Side-chain substitutions in a minibinder directed at a histidine kinase

The target is an alphaproteobacterial histidine kinase, or possibly one domain of it, with the sequence: MPLILLADDDDILADLVRFRLESEGHRLIVASDGAQAVELAREHRPDLIILDSMMPILTGPEALRRIREDAETAGIPVVMLTSRKGEDDVVSALKLGANEYITKPFRPQELAARVESVLRQSGKGGNAA

The starting binder has 63 residues: SARERFARYLRKKSPGQIAVFEAIRREEGLGPNDPAIIDRLMEKLSERQTQQIILLIDLLQMP

The site on the target combines a hydrophobic helical face (I12, L13, L16 and F19) with the segment from K104 to P108. Around these lie the target's acidic D9, D10 and D15, its basic R20, and a loop bearing S83 and R84. The starting binder engages mainly through its third helix, with further contacts from its own F6 and L10 in the first helix and M42 in the second. All structures and changes in binding described here are computed by a predictive model, not measured. Each candidate is built on the running best, initially the starting design, and compared with it.

The first candidate, Q51K, is predicted to bind far more weakly than the running best. Binder Q51, in the third helix, lies against target P105 and F106 and hydrogen-bonds to the backbone of F106. With lysine there, the model finds no reliable placement for the binder. A positive charge may be hard to accommodate in this partly nonpolar spot, close to target K104.

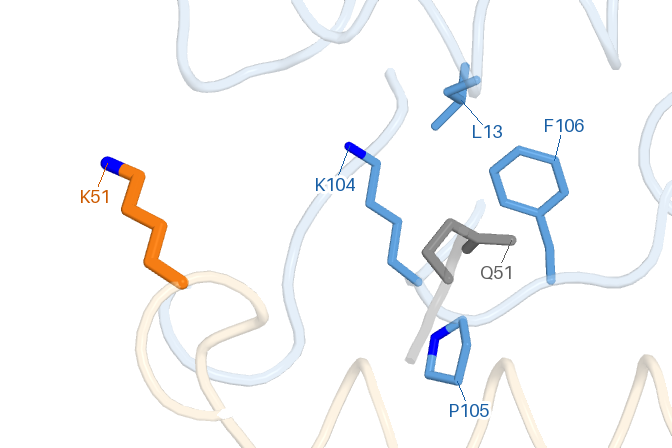
Q51K laid onto the earlier pose, with the old side chain in gray, the new one in orange, and target L13, K104, P105 and F106 in blue. Here and below, any dashes link polar atoms that lie close in one sampled model; the discussion ignores those that don't recur across predictions.

Judged against the running best, R3Q/D58G has a much looser predicted hold on the target. Binder R3, in the first helix, only grazes target F19, whereas D58, in the third, forms a salt bridge with target R107 and rests on P108. The candidate cannot be placed with confidence. Losing the bridge is a possible cause, but the two substitutions cannot be separated.

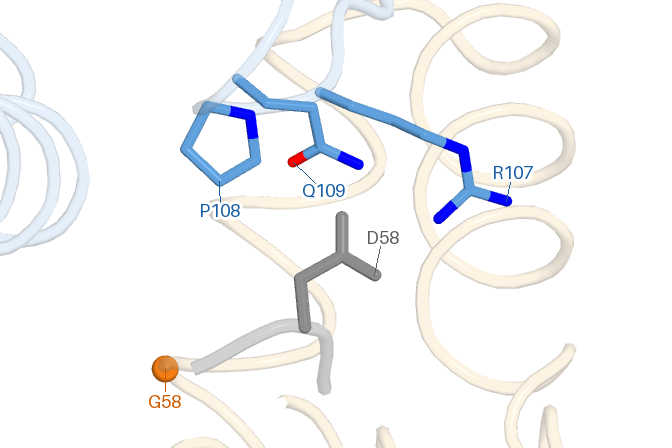
D58G laid onto the earlier pose, beside target R107, P108 and Q109.

Swapping in R3Y/L56M is expected to leave a far weaker binder. Position 3 loses its charge at the edge of the site, and binder L56, which meets target L16 from the third helix, becomes a more flexible methionine. No dependable complex emerges, so the contacts cannot show which change matters.

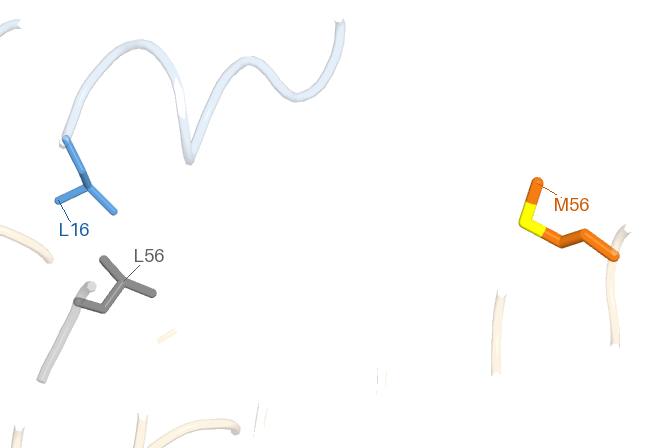
L56M superimposed on the earlier pose, with target L16.

In the model, E47Q/I54E seems strongly unfavorable to binding. Both positions are in the third helix. Binder E47 sits against target S83 and K104 and hydrogen-bonds to the backbone of R84, while binder I54 leans on target R107. The candidate's pose is uncertain. It may miss an acid beside the target's basic residues, a nonpolar surface against the stem of R107, or both.

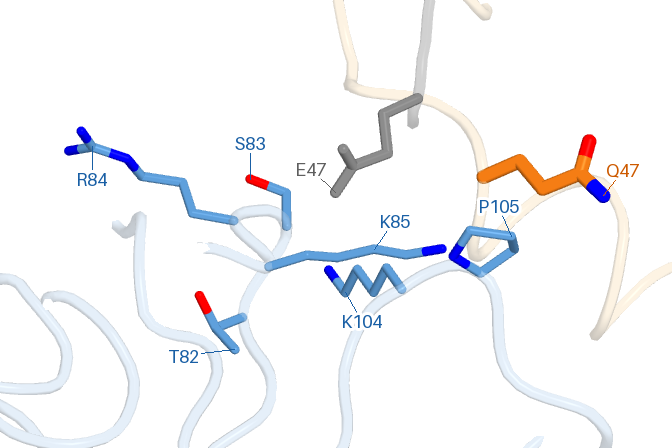
E47Q with target residues T82 to K85, K104 and P105.

Introducing Q51Y greatly weakens predicted binding. As with lysine, the model cannot settle on a complex. Tyrosine is uncharged, so charge alone cannot explain both results. More likely, neither side chain fits where the glutamine amide reaches the backbone of target F106.

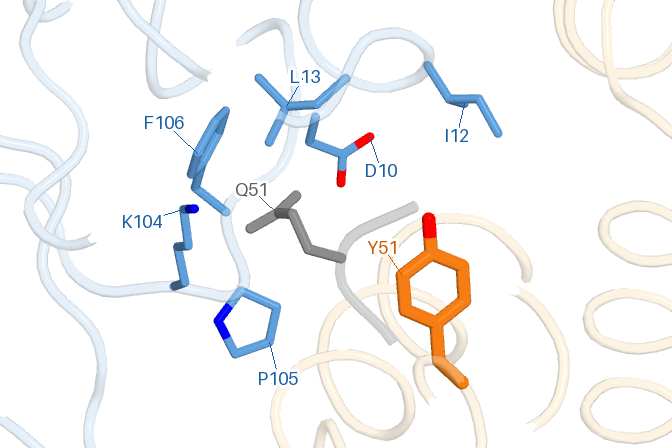
Q51Y laid onto the earlier pose, among target D10, I12, L13 and K104 to F106.

Compared with the running best, F6L/L56F is predicted to bind more strongly. Binder F6 lies against target F19, whereas the smaller L6 meets target D15 and L16, and binder L10 gains a contact with target I12. At position 56, phenylalanine touches target L16 less than leucine does. The first helix may therefore seat better on the hydrophobic face, although neither substitution can be credited alone. Both are carried forward.

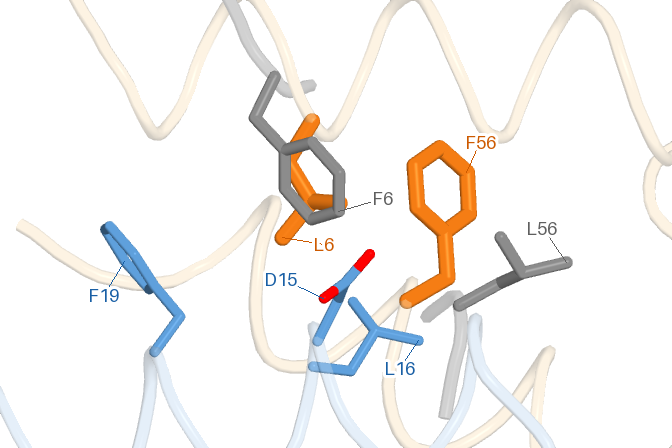
F6L/L56F with the old binder laid onto the new pose, near target D15, L16 and F19.

With Q51N/D58G, the modelled hold on the target is far looser than that of the running best. In that design, binder Q51 touches target L13 as well as P105 and F106, and binder D58 pairs with target R20. The candidate shortens the amide side chain and removes the salt bridge together. It yields no trustworthy pose, and either change could contribute.

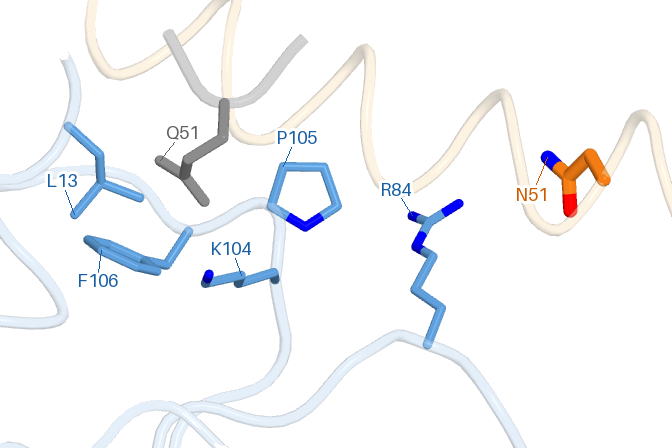
Q51N superimposed on the earlier pose, with target L13, R84 and K104 to F106.

Swapping in S14L is expected to give a much stronger binder. Serine at this first-helix position makes no consistent contact, but leucine reaches target I12, and covering that hydrophobic side chain plausibly accounts for the gain. Elsewhere, the backbone of binder P32 gains a hydrogen bond to target R107, and binder R48 gains a salt bridge with target D9, which suggests that the whole binder settles more closely. S14L joins the running best.

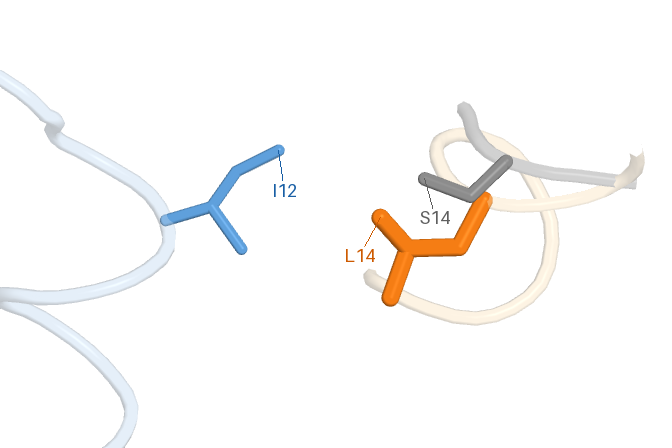
S14L beside target I12.

Placed in the running best, D34S/L55F seems inconsequential for predicted binding. Binder residue 34, in a loop, hydrogen-bonds to target R107 through its backbone, and serine keeps that bond. Binder L55, in the third helix, nestles among target L13, L16, V17 and P108, and phenylalanine extends the contact to F106 and L111. Binder Q51 and F56 also gain contacts, but E47 leaves target P105 and R48 loses its bridge to target D9. Gains and losses may cancel, and the running best is unchanged.

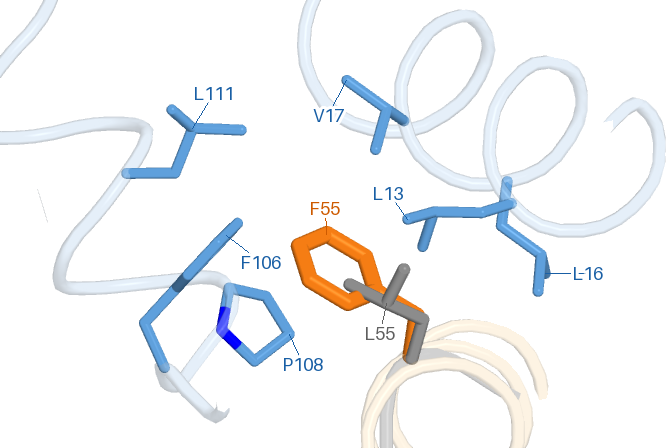
L55F among target L13, L16, V17, F106, P108 and L111.

The pair P32W/F56I sharply weakens computed binding. Tryptophan in the binder's loop keeps the backbone hydrogen bond to target R107, and I56 makes fuller contact with target L16 than F56 does. Binder R48 again loses target D9, but the preceding candidate tolerates that loss, so the contacts explain little. A change in the binder's own shape or stability may be responsible.

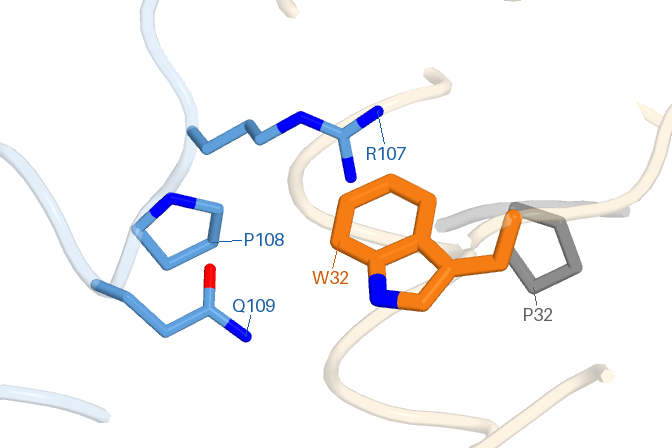
P32W near target R107, P108 and Q109.

Relative to the running best, Y9R/D58G is predicted to bind more strongly. Binder Y9, in the first helix, has no lasting contact, whereas arginine forms a salt bridge with target D15. Glycine at 58 gives up the bridge to target R20 and only brushes P108, while binder L55 exchanges target V17 for F106. The new charge pair is an attractive explanation, though it is not tested alone. D58 is evidently dispensable in this setting, despite the earlier results with D58G. Both substitutions are carried forward.

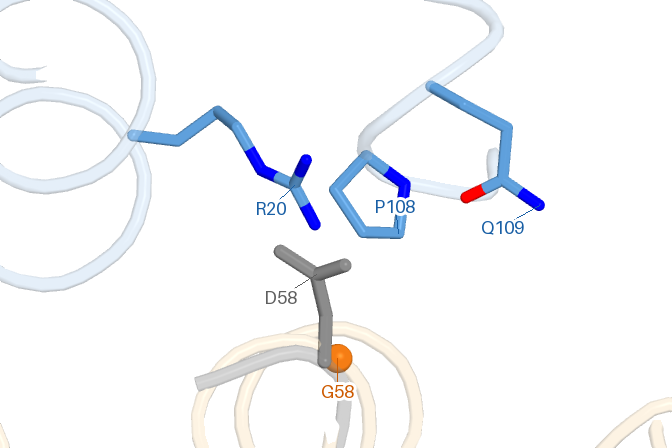
D58G with target R20, P108 and Q109.

Judged against this running best, L14F/L55I has a much looser predicted hold. Binder F14 still meets target I12, but I55 loses target L13 while retaining L16, F106 and P108. Binder Q51 and F56 pick up target L13 and L16 respectively, and binder Q52 no longer rests against target D10. Isoleucine, which branches near the backbone, may fill this hollow less well than leucine or phenylalanine, although the larger ring at 14 could also be costly.

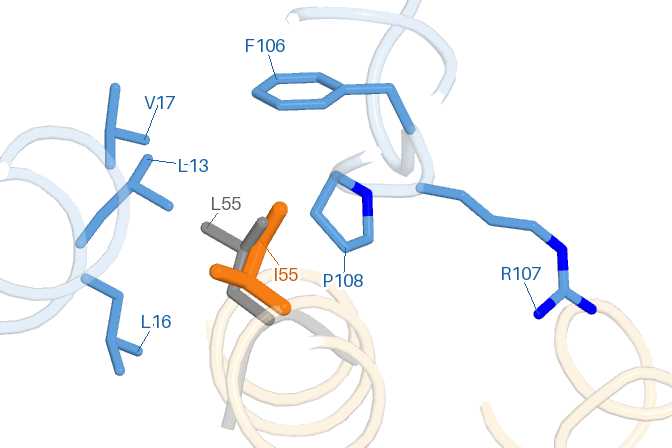
L55I among target L13, L16, V17 and F106 to P108.

Swapping in N33D/R48L is expected to leave a far weaker binder. Binder R48, early in the third helix, forms salt bridges with target D9 and D10, whereas leucine makes no persistent contact. In the binder's loop, N33 only skims target R107, and aspartate forms no steady contact despite its complementary charge. Losing the bridges is the likelier cause, though the pair leaves this unproven.

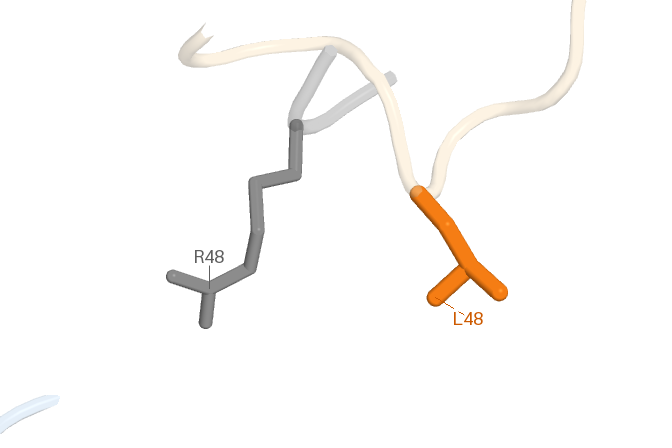
R48L with the old binder laid onto the new pose and no target residue near enough to be drawn.

On its own, F56I seems strongly unfavorable to modelled binding. Binder F56 scarcely reaches target L16 and isoleucine sits against it, so the contacts do not account for the result. The ring may support the binder's own packing, or isoleucine may suit the helix poorly. This substitution could also suffice to explain the result for P32W/F56I, leaving the effect of tryptophan unknown.

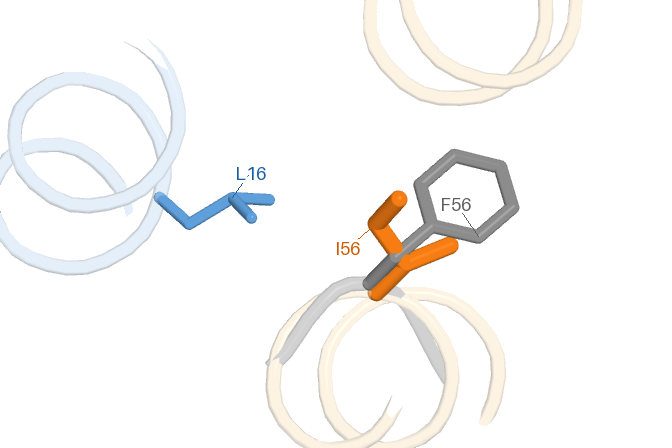
F56I beside target L16.

Introducing R9P/Q51N weakens predicted binding. Proline removes the salt bridge to target D15 and may distort the first helix. Binder N51 keeps the hydrogen bond to the backbone of target F106 and touches L13, P105 and F106, while binder F56 gains contact with target L16. The visible loss is thus at position 9, although a cost from asparagine is not excluded. N51 and G58 coexist here in a defined complex, so their earlier result appears to depend on the surrounding sequence.

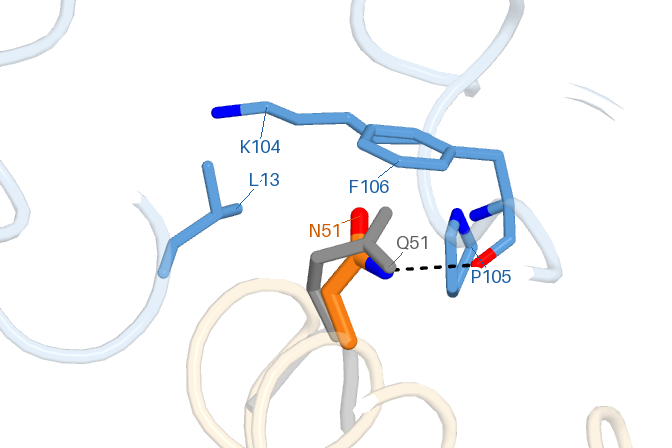
Q51N with target L13, K104, P105 and F106.

Against the running best, N33W/Q51I is predicted to bind more weakly. Binder W33 gains contact with target R107 and P108. Binder I51 fits against target L13 and K104 to F106, but its side chain cannot hydrogen-bond to the backbone there. Binder E47, Q52 and L55 also lose packing against target P105, D10 and L13 respectively. Added nonpolar contact apparently does not repay these losses, though neither substitution is isolated.

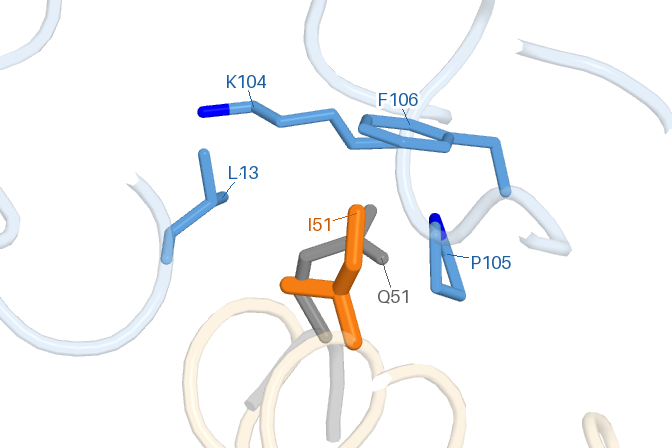
Q51I with target L13, K104, P105 and F106.

The best design overall carries F6L/Y9R/S14L/L56F/D58G. Its interface is modelled with confidence, and it is predicted to bind far more strongly than the start. Its sequence is: SARERLARRLRKKLPGQIAVFEAIRREEGLGPNDPAIIDRLMEKLSERQTQQIILFIGLLQMP

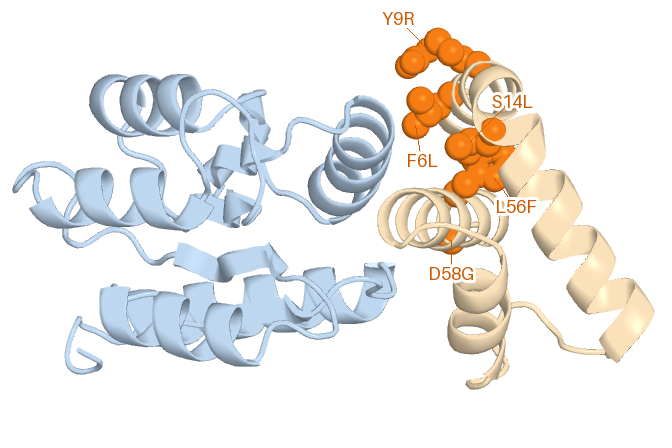
The whole final complex, with the target in pale blue, the binder in pale orange, and side chains that differ from the start as orange spheres.

The predictions favor a binder that covers the target's hydrophobic face and complements the charges around it. In the first helix, this means leucine at 14 against target I12, beside binder L10, and probably arginine at 9 opposite target D15. Binder L6, which in the final complex lies on target F19, joins binder L59 in covering the far end of the face. In the third helix, the favored residues are glutamate at 47 by target S83 and R84, arginine at 48 against target D9 and D10, and glutamine at 51 bonding to the backbone of target F106. Position 55 suits leucine, or perhaps phenylalanine, reaching target L13, and position 56 favors phenylalanine despite its slight contact. An acid at 58 is not required.

The predictions argue most directly against lysine or tyrosine at 51 and isoleucine at 56. With less certainty, because the evidence comes from paired substitutions, they also discourage removing the charge at 47 or 48, placing isoleucine at 51 or 55, and putting proline at 9.